Student: How does a binder grip a site that mixes greasy helix side chains, charged groups and a strand's polar backbone?

Tutor: It must cover the nonpolar parts without leaving buried polar groups unpaired. Here the target is a transposase zinc-ribbon domain-containing protein from Cryptobacteroides. Every structure and binding verdict we discuss is computed, not measured.

Student: The target sequence is: MKVNGTLSVEDHGAFPVYQDSRSAAGRCLECGDEIVYGRLDKKFCCKECKNRWHNRQARNSRIFRMKVMNSLEKNYRILSGLIRDGVTDMDVSTLSQMGFNFTNVTACRKVRKHTEMWCFDIRFILTESSVKSISRVLPVVLR

The starting minibinder is: REYSFRIIEAETGEFPDGGKYLSLIAEVRNEKGEVSFFPQIAVPASEDPEDSLLLLLEFIKFFLRRQ

In silico complex, binder last:
């Protein structure tokens, strides 16, 4: 399965601190060594440090995304089980004890004093202390 | 199978516990160019702004497998 897309990534590269070259005096972001030569905005002392830093950032990003996806799958299994057991309402504390993570959902809409949340095809309403109306919905999500 | 997508909306929000998220809405089209669905993804804020875009891709793939 392939997914292709047009990604618009804004490159807001950090505004240069060029107006005060002394305050921008460079230390390598990776090793911490002073950058003796190069432009004011140079961030790495050498190519190896630049590559190491970028590789570490990419690995950390992949780990973060994996944790989010694993949490979404766990949340989905929990909600699916509740629906199978005929449970439509539950305390937030009980769901949390089961390992549910309320920051990992696929959609979220705030409505006055409560929040409508979605984990794929399962919708629920989050209030201050309880989760209500846990149910499956049609898989089509329209604007 | 091959799908295409386009980001059509992006906005920031807060979870009930105060954690911040980026909300993205994508338009997903099938091979024939027909609109299949509009996933809305609430992605926790991250130090790396590319995380939101890459998570959107993962969510789209997960939605497609779950259909």

Substitutions are always in the binder, and the residues they touch are the target's. What about leucine in place of Ile41 and isoleucine in place of Phe59? The originals only graze target Thr106 and Met69, respectively.

Tutor: Predicted affinity increases, making this the current lead. Leu41 forms a backbone hydrogen bond with target Thr106, while Ile59 rests against Thr106 and Phe120. The binder's strand and helix probably both sit more snugly, though neither substitution is isolated.

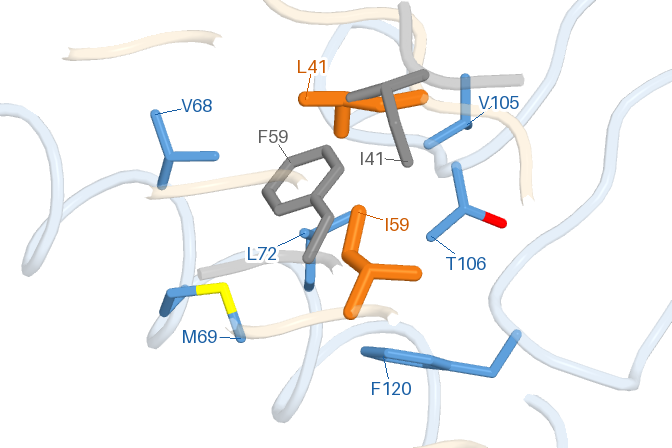
Leu41 and Ile59 near target Thr106 and Phe120, with old side chains gray, new ones orange and target residues blue. Throughout, dashed lines are the polar contacts of just the one model drawn; the discussion ignores those that don't recur across predictions.

Student: Next come serine in place of Ala42 and glutamate in place of Leu54. Ala42 pairs its backbone with target Thr106 and touches Ala107; Leu54 lies against target Arg65.

Tutor: Predicted affinity is far lower, and no reliable complex emerges. Both substitutions put polar groups into nonpolar contacts, which may be costly.

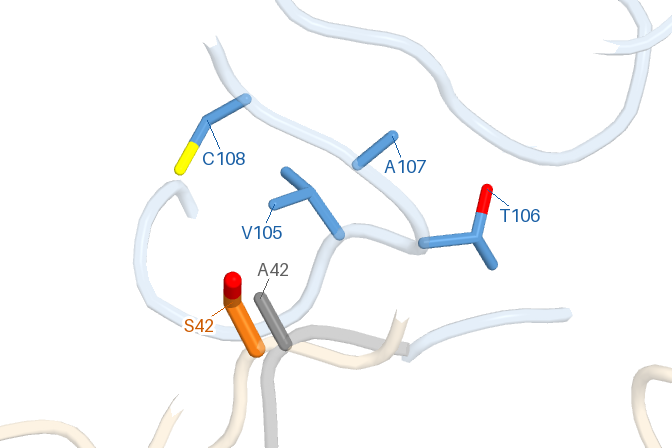
Serine in place of Ala42, near target Thr106 and Ala107.

Student: And leucine in place of Phe38, arginine in place of Ala42 and phenylalanine in place of Leu55? Phe38 covers target Val141 through Arg143, Ala42 meets the strand, and Leu55 touches target Arg65, Val68 and Met69.

Tutor: This is predicted to weaken binding greatly, leaving placement uncertain. Larger side chains at 42 and 55 may crowd the interface.

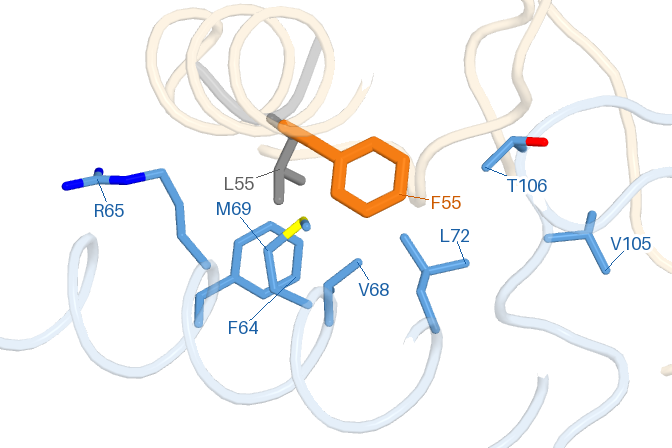
Phenylalanine in place of Leu55, overlaid on the earlier pose near target Val68 and Met69.

Student: What of valine in place of Pro44, which brushes target Phe64, Val68, Thr103 and Asn104, and tyrosine in place of Phe62, which contacts target Tyr76 and Phe120?

Tutor: The pair is computed to be strongly unfavorable, with no dependable docking. Losing proline's rigidity or burying a hydroxyl could be responsible.

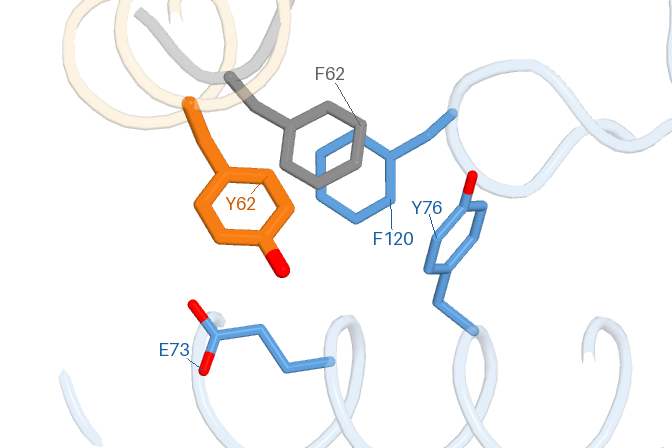
Tyrosine in place of Phe62, overlaid on the earlier pose near target Tyr76 and Phe120.

Student: Consider threonine in place of Ala42, beside target Ala107, and phenylalanine in place of Ile59, against target Thr106 and Phe120.

Tutor: By the score this is far inferior, and its arrangement is unresolved. The starting design accommodates Phe59, so I suspect the branched threonine more.

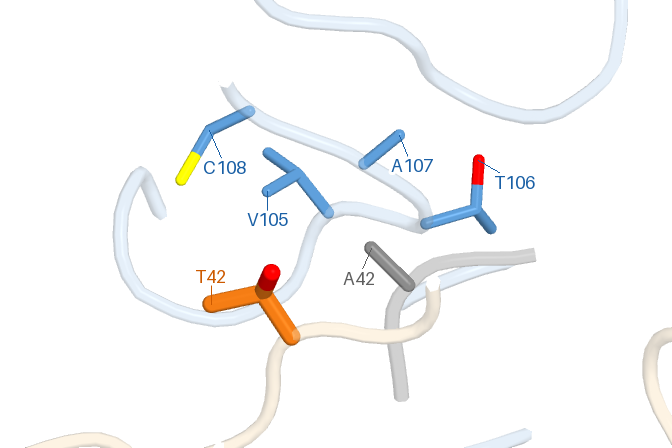
Threonine in place of Ala42, near target Thr106 and Ala107.

Student: How about glycine in place of Asp51 and arginine in place of Leu54? Asp51 hydrogen-bonds to target Ser61, touches Phe64 and salt-bridges Arg65, which Leu54 also contacts.

Tutor: Predicted affinity decreases sharply, without a credible binding mode. Target Arg65 would lose its acidic partner and gain a positive neighbor, a plausible cause.

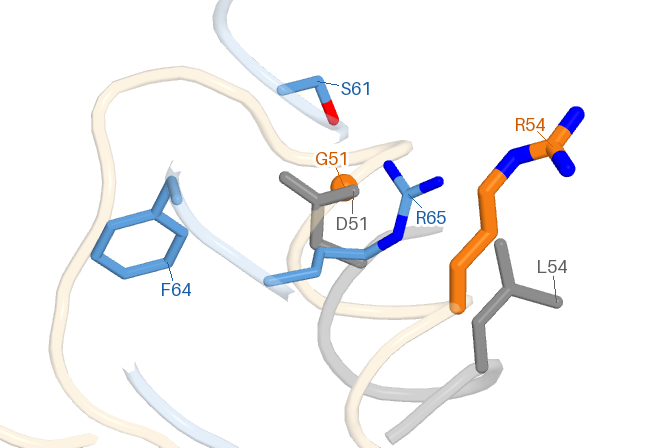
Gly51 and Arg54 near target Ser61, Phe64 and Arg65.

Student: Take glutamate in place of Ala42, at the target strand, and glutamine in place of Glu47, which has no lasting contact.

Tutor: The variant is far inferior by the score and finds no convincing position. With residue 47 outside the contacts, a large charged group at 42 seems the likelier cause.

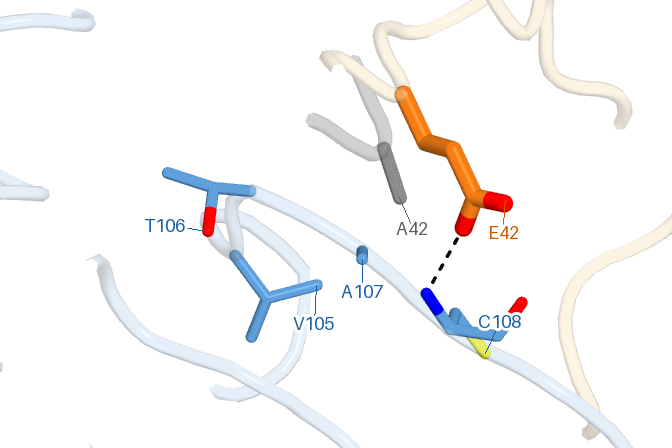
Glutamate in place of Ala42, near target Thr106 and Ala107.

Student: What about tryptophan in place of Ala10, tyrosine in place of Ile25 and histidine in place of Asp51? Ala10 makes no steady contact, Ile25 touches target Leu142, and Asp51 holds target Ser61 and Arg65.

Tutor: Predicted affinity falls steeply, and the complex is ill-defined. Histidine cannot supply the negative charge, though the added bulk elsewhere may matter too.

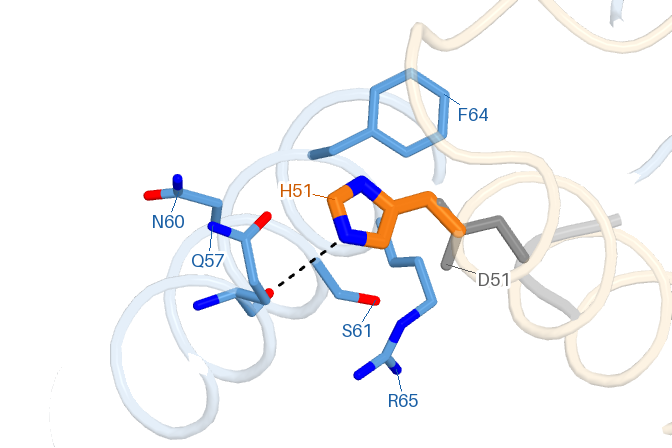
Histidine in place of Asp51, near target Ser61 and Arg65.

Student: Then phenylalanine in place of Ala42, beside target Ala107, and asparagine in place of Pro44, lightly touching target Val68 and its surroundings?

Tutor: Binding is predicted to weaken severely, with no trustworthy placement. Either could disturb the strand pairing.

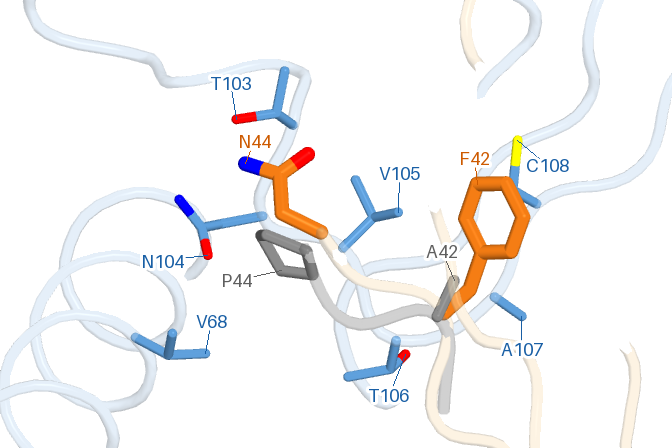
Phe42 and Asn44, overlaid on the earlier pose near target Val68, Thr106 and Ala107.

Student: Now phenylalanine in place of Gln40, which touches target Ala107, and tyrosine in place of Phe63, which touches target Phe120.

Tutor: Predicted affinity is essentially unchanged, so the current lead stays. The binder shifts: Phe40 pairs its backbone with target Cys108, and Tyr63 hydrogen-bonds to Thr106 and the Phe120 backbone. Binder Ile59 loses target Phe120 and binder Phe62 loses Tyr76, perhaps cancelling those gains.

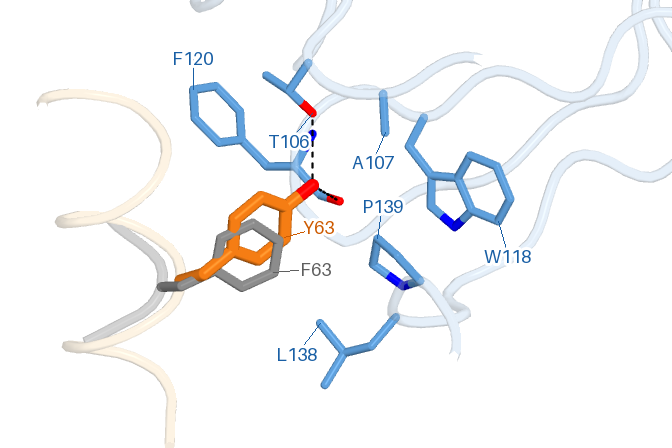
Tyrosine in place of Phe63 near target Thr106 and Phe120, with the old binder overlaid on the new pose.

Student: And glutamate in place of Phe38, along target Val141 through Arg143, with tryptophan in place of Phe62, against target Tyr76 and Phe120?

Tutor: Predicted affinity is much higher, and this becomes the current lead. Glu38 salt-bridges target Arg143, while Trp62 keeps both aromatic partners and reaches Asp121. Charge pairing and a broader ring may each contribute.

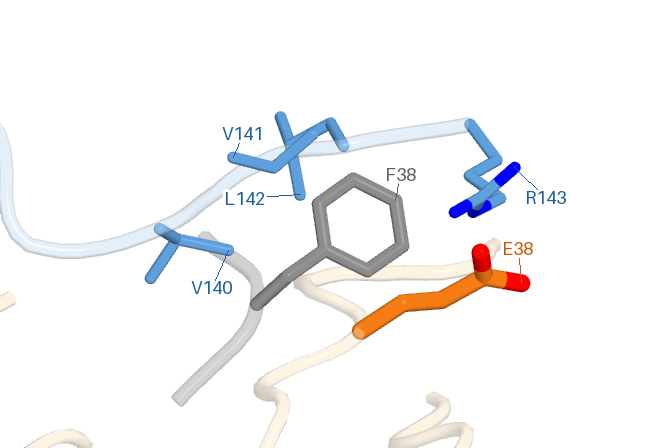
Glutamate in place of Phe38, near target Val141 and Arg143.

Student: What of leucine in place of Gln40, which grazes target Thr106 and Ala107, and glutamate in place of Pro49, which has no stable contact?

Tutor: They are computed to be very unfavorable. Leu40 meets target Ala107 and Glu49 stays free, but the binder moves and its Pro44 leaves target Val68. That hardly explains so large a drop.

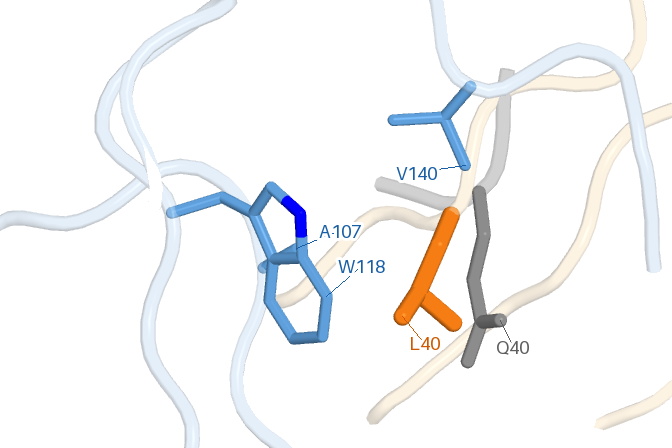
Leucine in place of Gln40, near target Ala107.

Student: Suppose leucine in place of Phe37, glycine in place of Ala42 and phenylalanine in place of Asp51. The originals meet target Val140, Ala107, and Ser61 and Arg65, respectively.

Tutor: Predicted affinity decreases greatly, and docking is unreliable. Losing alanine's methyl group and aspartate's charge may undermine separate anchors.

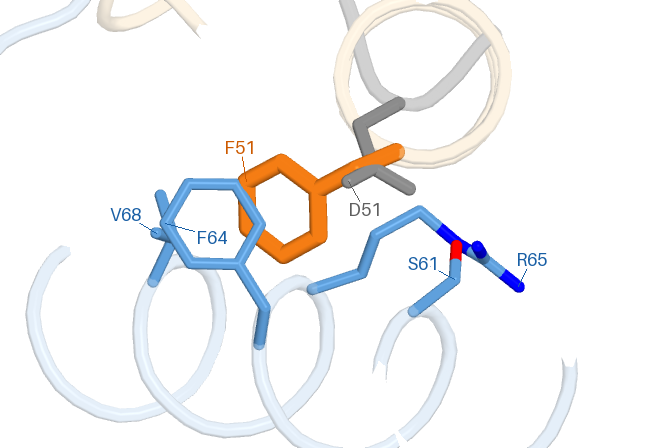
Phenylalanine in place of Asp51, overlaid on the earlier pose near target Ser61 and Arg65.

Student: Next, threonine in place of Glu2, tyrosine in place of Phe5 and phenylalanine in place of Ile59. Glu2 has no steady partner, Phe5 touches target Val3, and Ile59 touches target Leu72, Thr106 and Phe120.

Tutor: The score rates this far inferior. In a shifted complex, Thr2 grazes target Thr6, Tyr5 meets Leu7, and Phe59 lacks the Leu72 contact. Binder Glu38 and Ala42 also lose packing, so the ring at 59 may fit poorly.

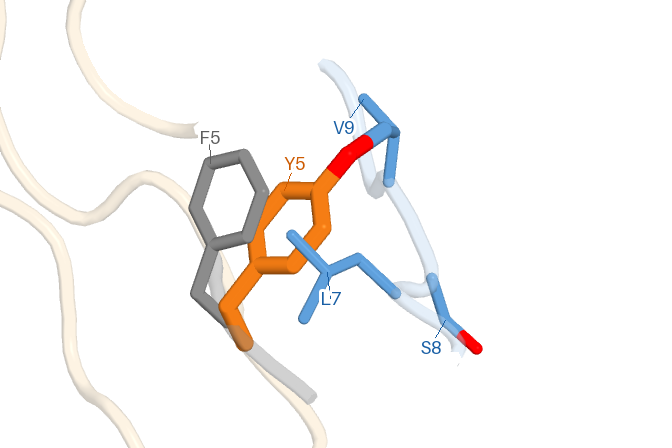
Tyrosine in place of Phe5 near target Leu7, with the old binder overlaid on the new pose.

Student: How about phenylalanine in place of Leu55 and lysine in place of Arg66? Leu55 nestles among target Phe64, Arg65, Val68 and Met69; Arg66 salt-bridges target Asp121, close to positive Arg136.

Tutor: Predicted affinity is far lower, with no well-defined complex. Lysine preserves the charge, so crowding at 55 is my guess.

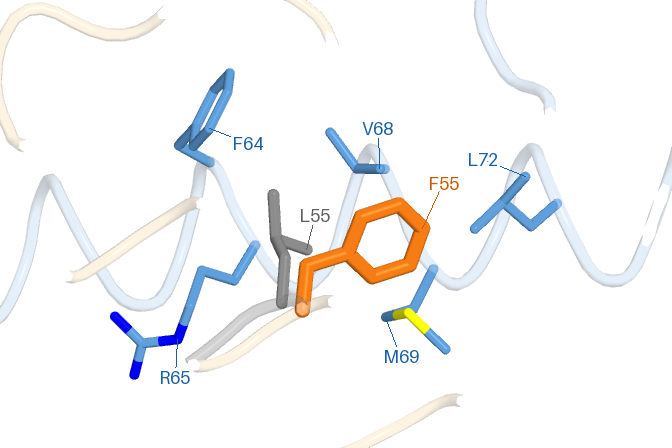
Phenylalanine in place of Leu55, overlaid on the earlier pose near target Phe64, Val68 and Met69.

Student: And tryptophan in place of Phe5, against target Val3, with glycine in place of Phe37, against target Val140?

Tutor: These are predicted to weaken binding substantially. Neither new residue holds a contact, and the shifted binder loses Glu38's packing against target Arg143. Glycine may loosen that loop.

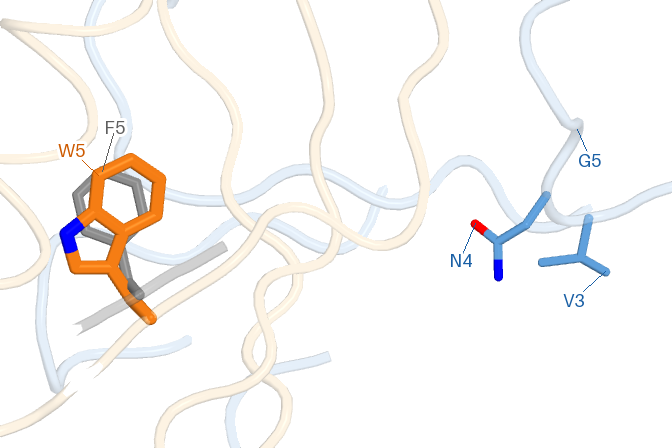
Tryptophan in place of Phe5, near target Val3.

Student: Consider leucine in place of Asp51, partner of target Ser61 and Arg65, and lysine in place of the binder's own Arg65, which has no steady contact.

Tutor: Predicted affinity decreases. Leu51 lies against target Phe64 and Arg65, while Lys65 remains free. Nonpolar packing apparently cannot replace the hydrogen bond and salt bridge.

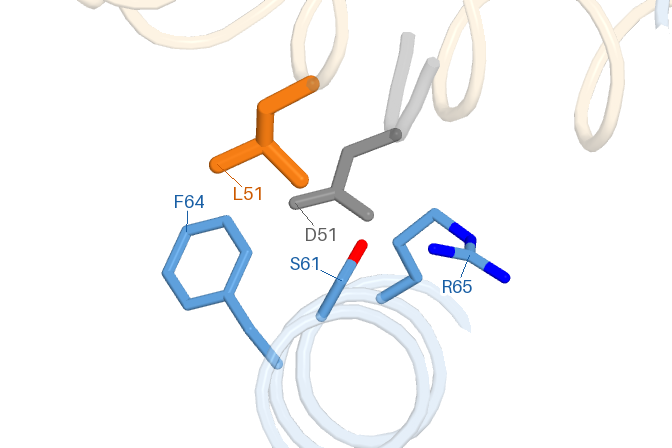
Leucine in place of Asp51, near target Ser61, Phe64 and Arg65.

Student: What about phenylalanine in place of Pro16, which brushes target Thr115, Met117 and Leu126, and serine in place of Glu38, paired with target Arg143?

Tutor: This variant is inferior by the score. The binder shifts, Phe16 meets target Leu126, and Ser38 only skims Val140, Val141 and Arg143. The missing salt bridge may outweigh the added packing.

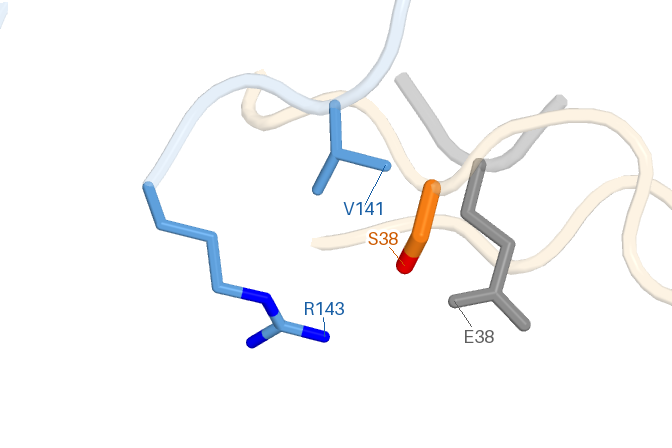
Serine in place of Glu38, near target Val141 and Arg143.

Student: Take threonine in place of Ser4, tryptophan in place of Phe5 and glutamate in place of Pro49. Only Phe5 has a steady contact, with target Val3.

Tutor: Predicted affinity increases, giving a new current lead. None of these residues holds the target, but the binder repositions and its Leu41 settles against target Thr106. Any benefit seems indirect, and Trp5 and Glu49 each also appear in much poorer variants.

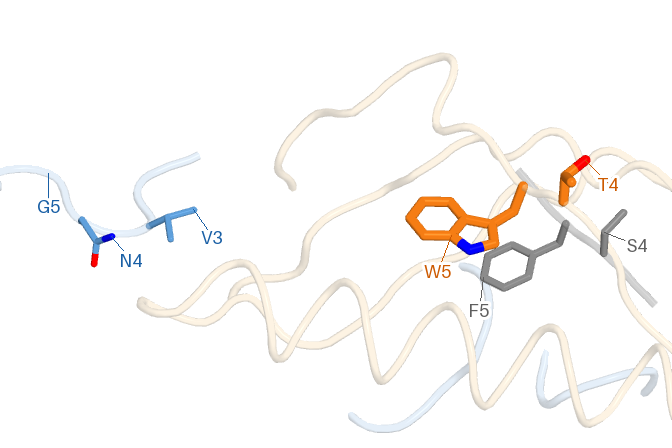
Thr4 and Trp5 near target Val3, Asn4 and Gly5.

Student: Which design is best overall?

Tutor: That one, carrying Thr4, Trp5, Glu38, Leu41, Glu49, Ile59 and Trp62. Its predicted affinity is far higher than the starting design's, and its interface is confidently modelled.

Its sequence is: REYTWRIIEAETGEFPDGGKYLSLIAEVRNEKGEVSFEPQLAVPASEDEEDSLLLLLEIIKWFLRRQ

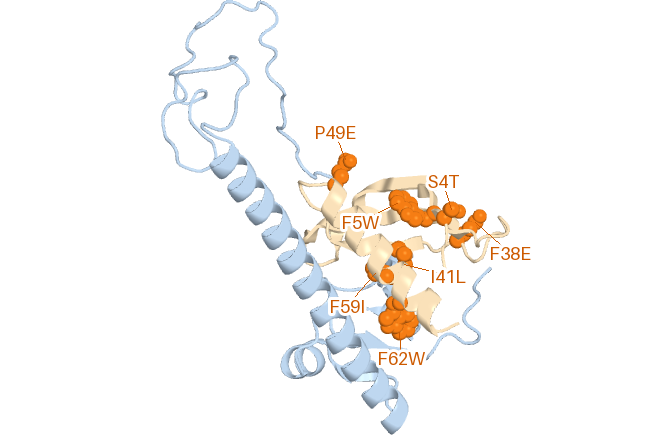
The final complex, with the target pale blue, the binder pale orange and side chains that differ from the start as orange spheres.

Student: So what does this target want?

Tutor: The predictions favor a strand paired with target Thr106, with alanine at binder position 42, flanked by Leu41 and Pro44. On the binder helix they favor aspartate at 51 for target Ser61 and Arg65, and aliphatic residues at 54, 55 and 59 for the surface formed by target Arg65, Val68, Met69 and Leu72. Aromatic binder residues Trp62 and Phe63 cover target Phe120, while Phe15 and Tyr21 meet target Cys108. Glutamate at 38 may help, although its salt bridge is not evident in the final model.

They disfavor replacing Ala42, removing the charge at 51, or putting charge at 54 or a ring at 55. Since these substitutions always come with others, each individual preference remains an inference.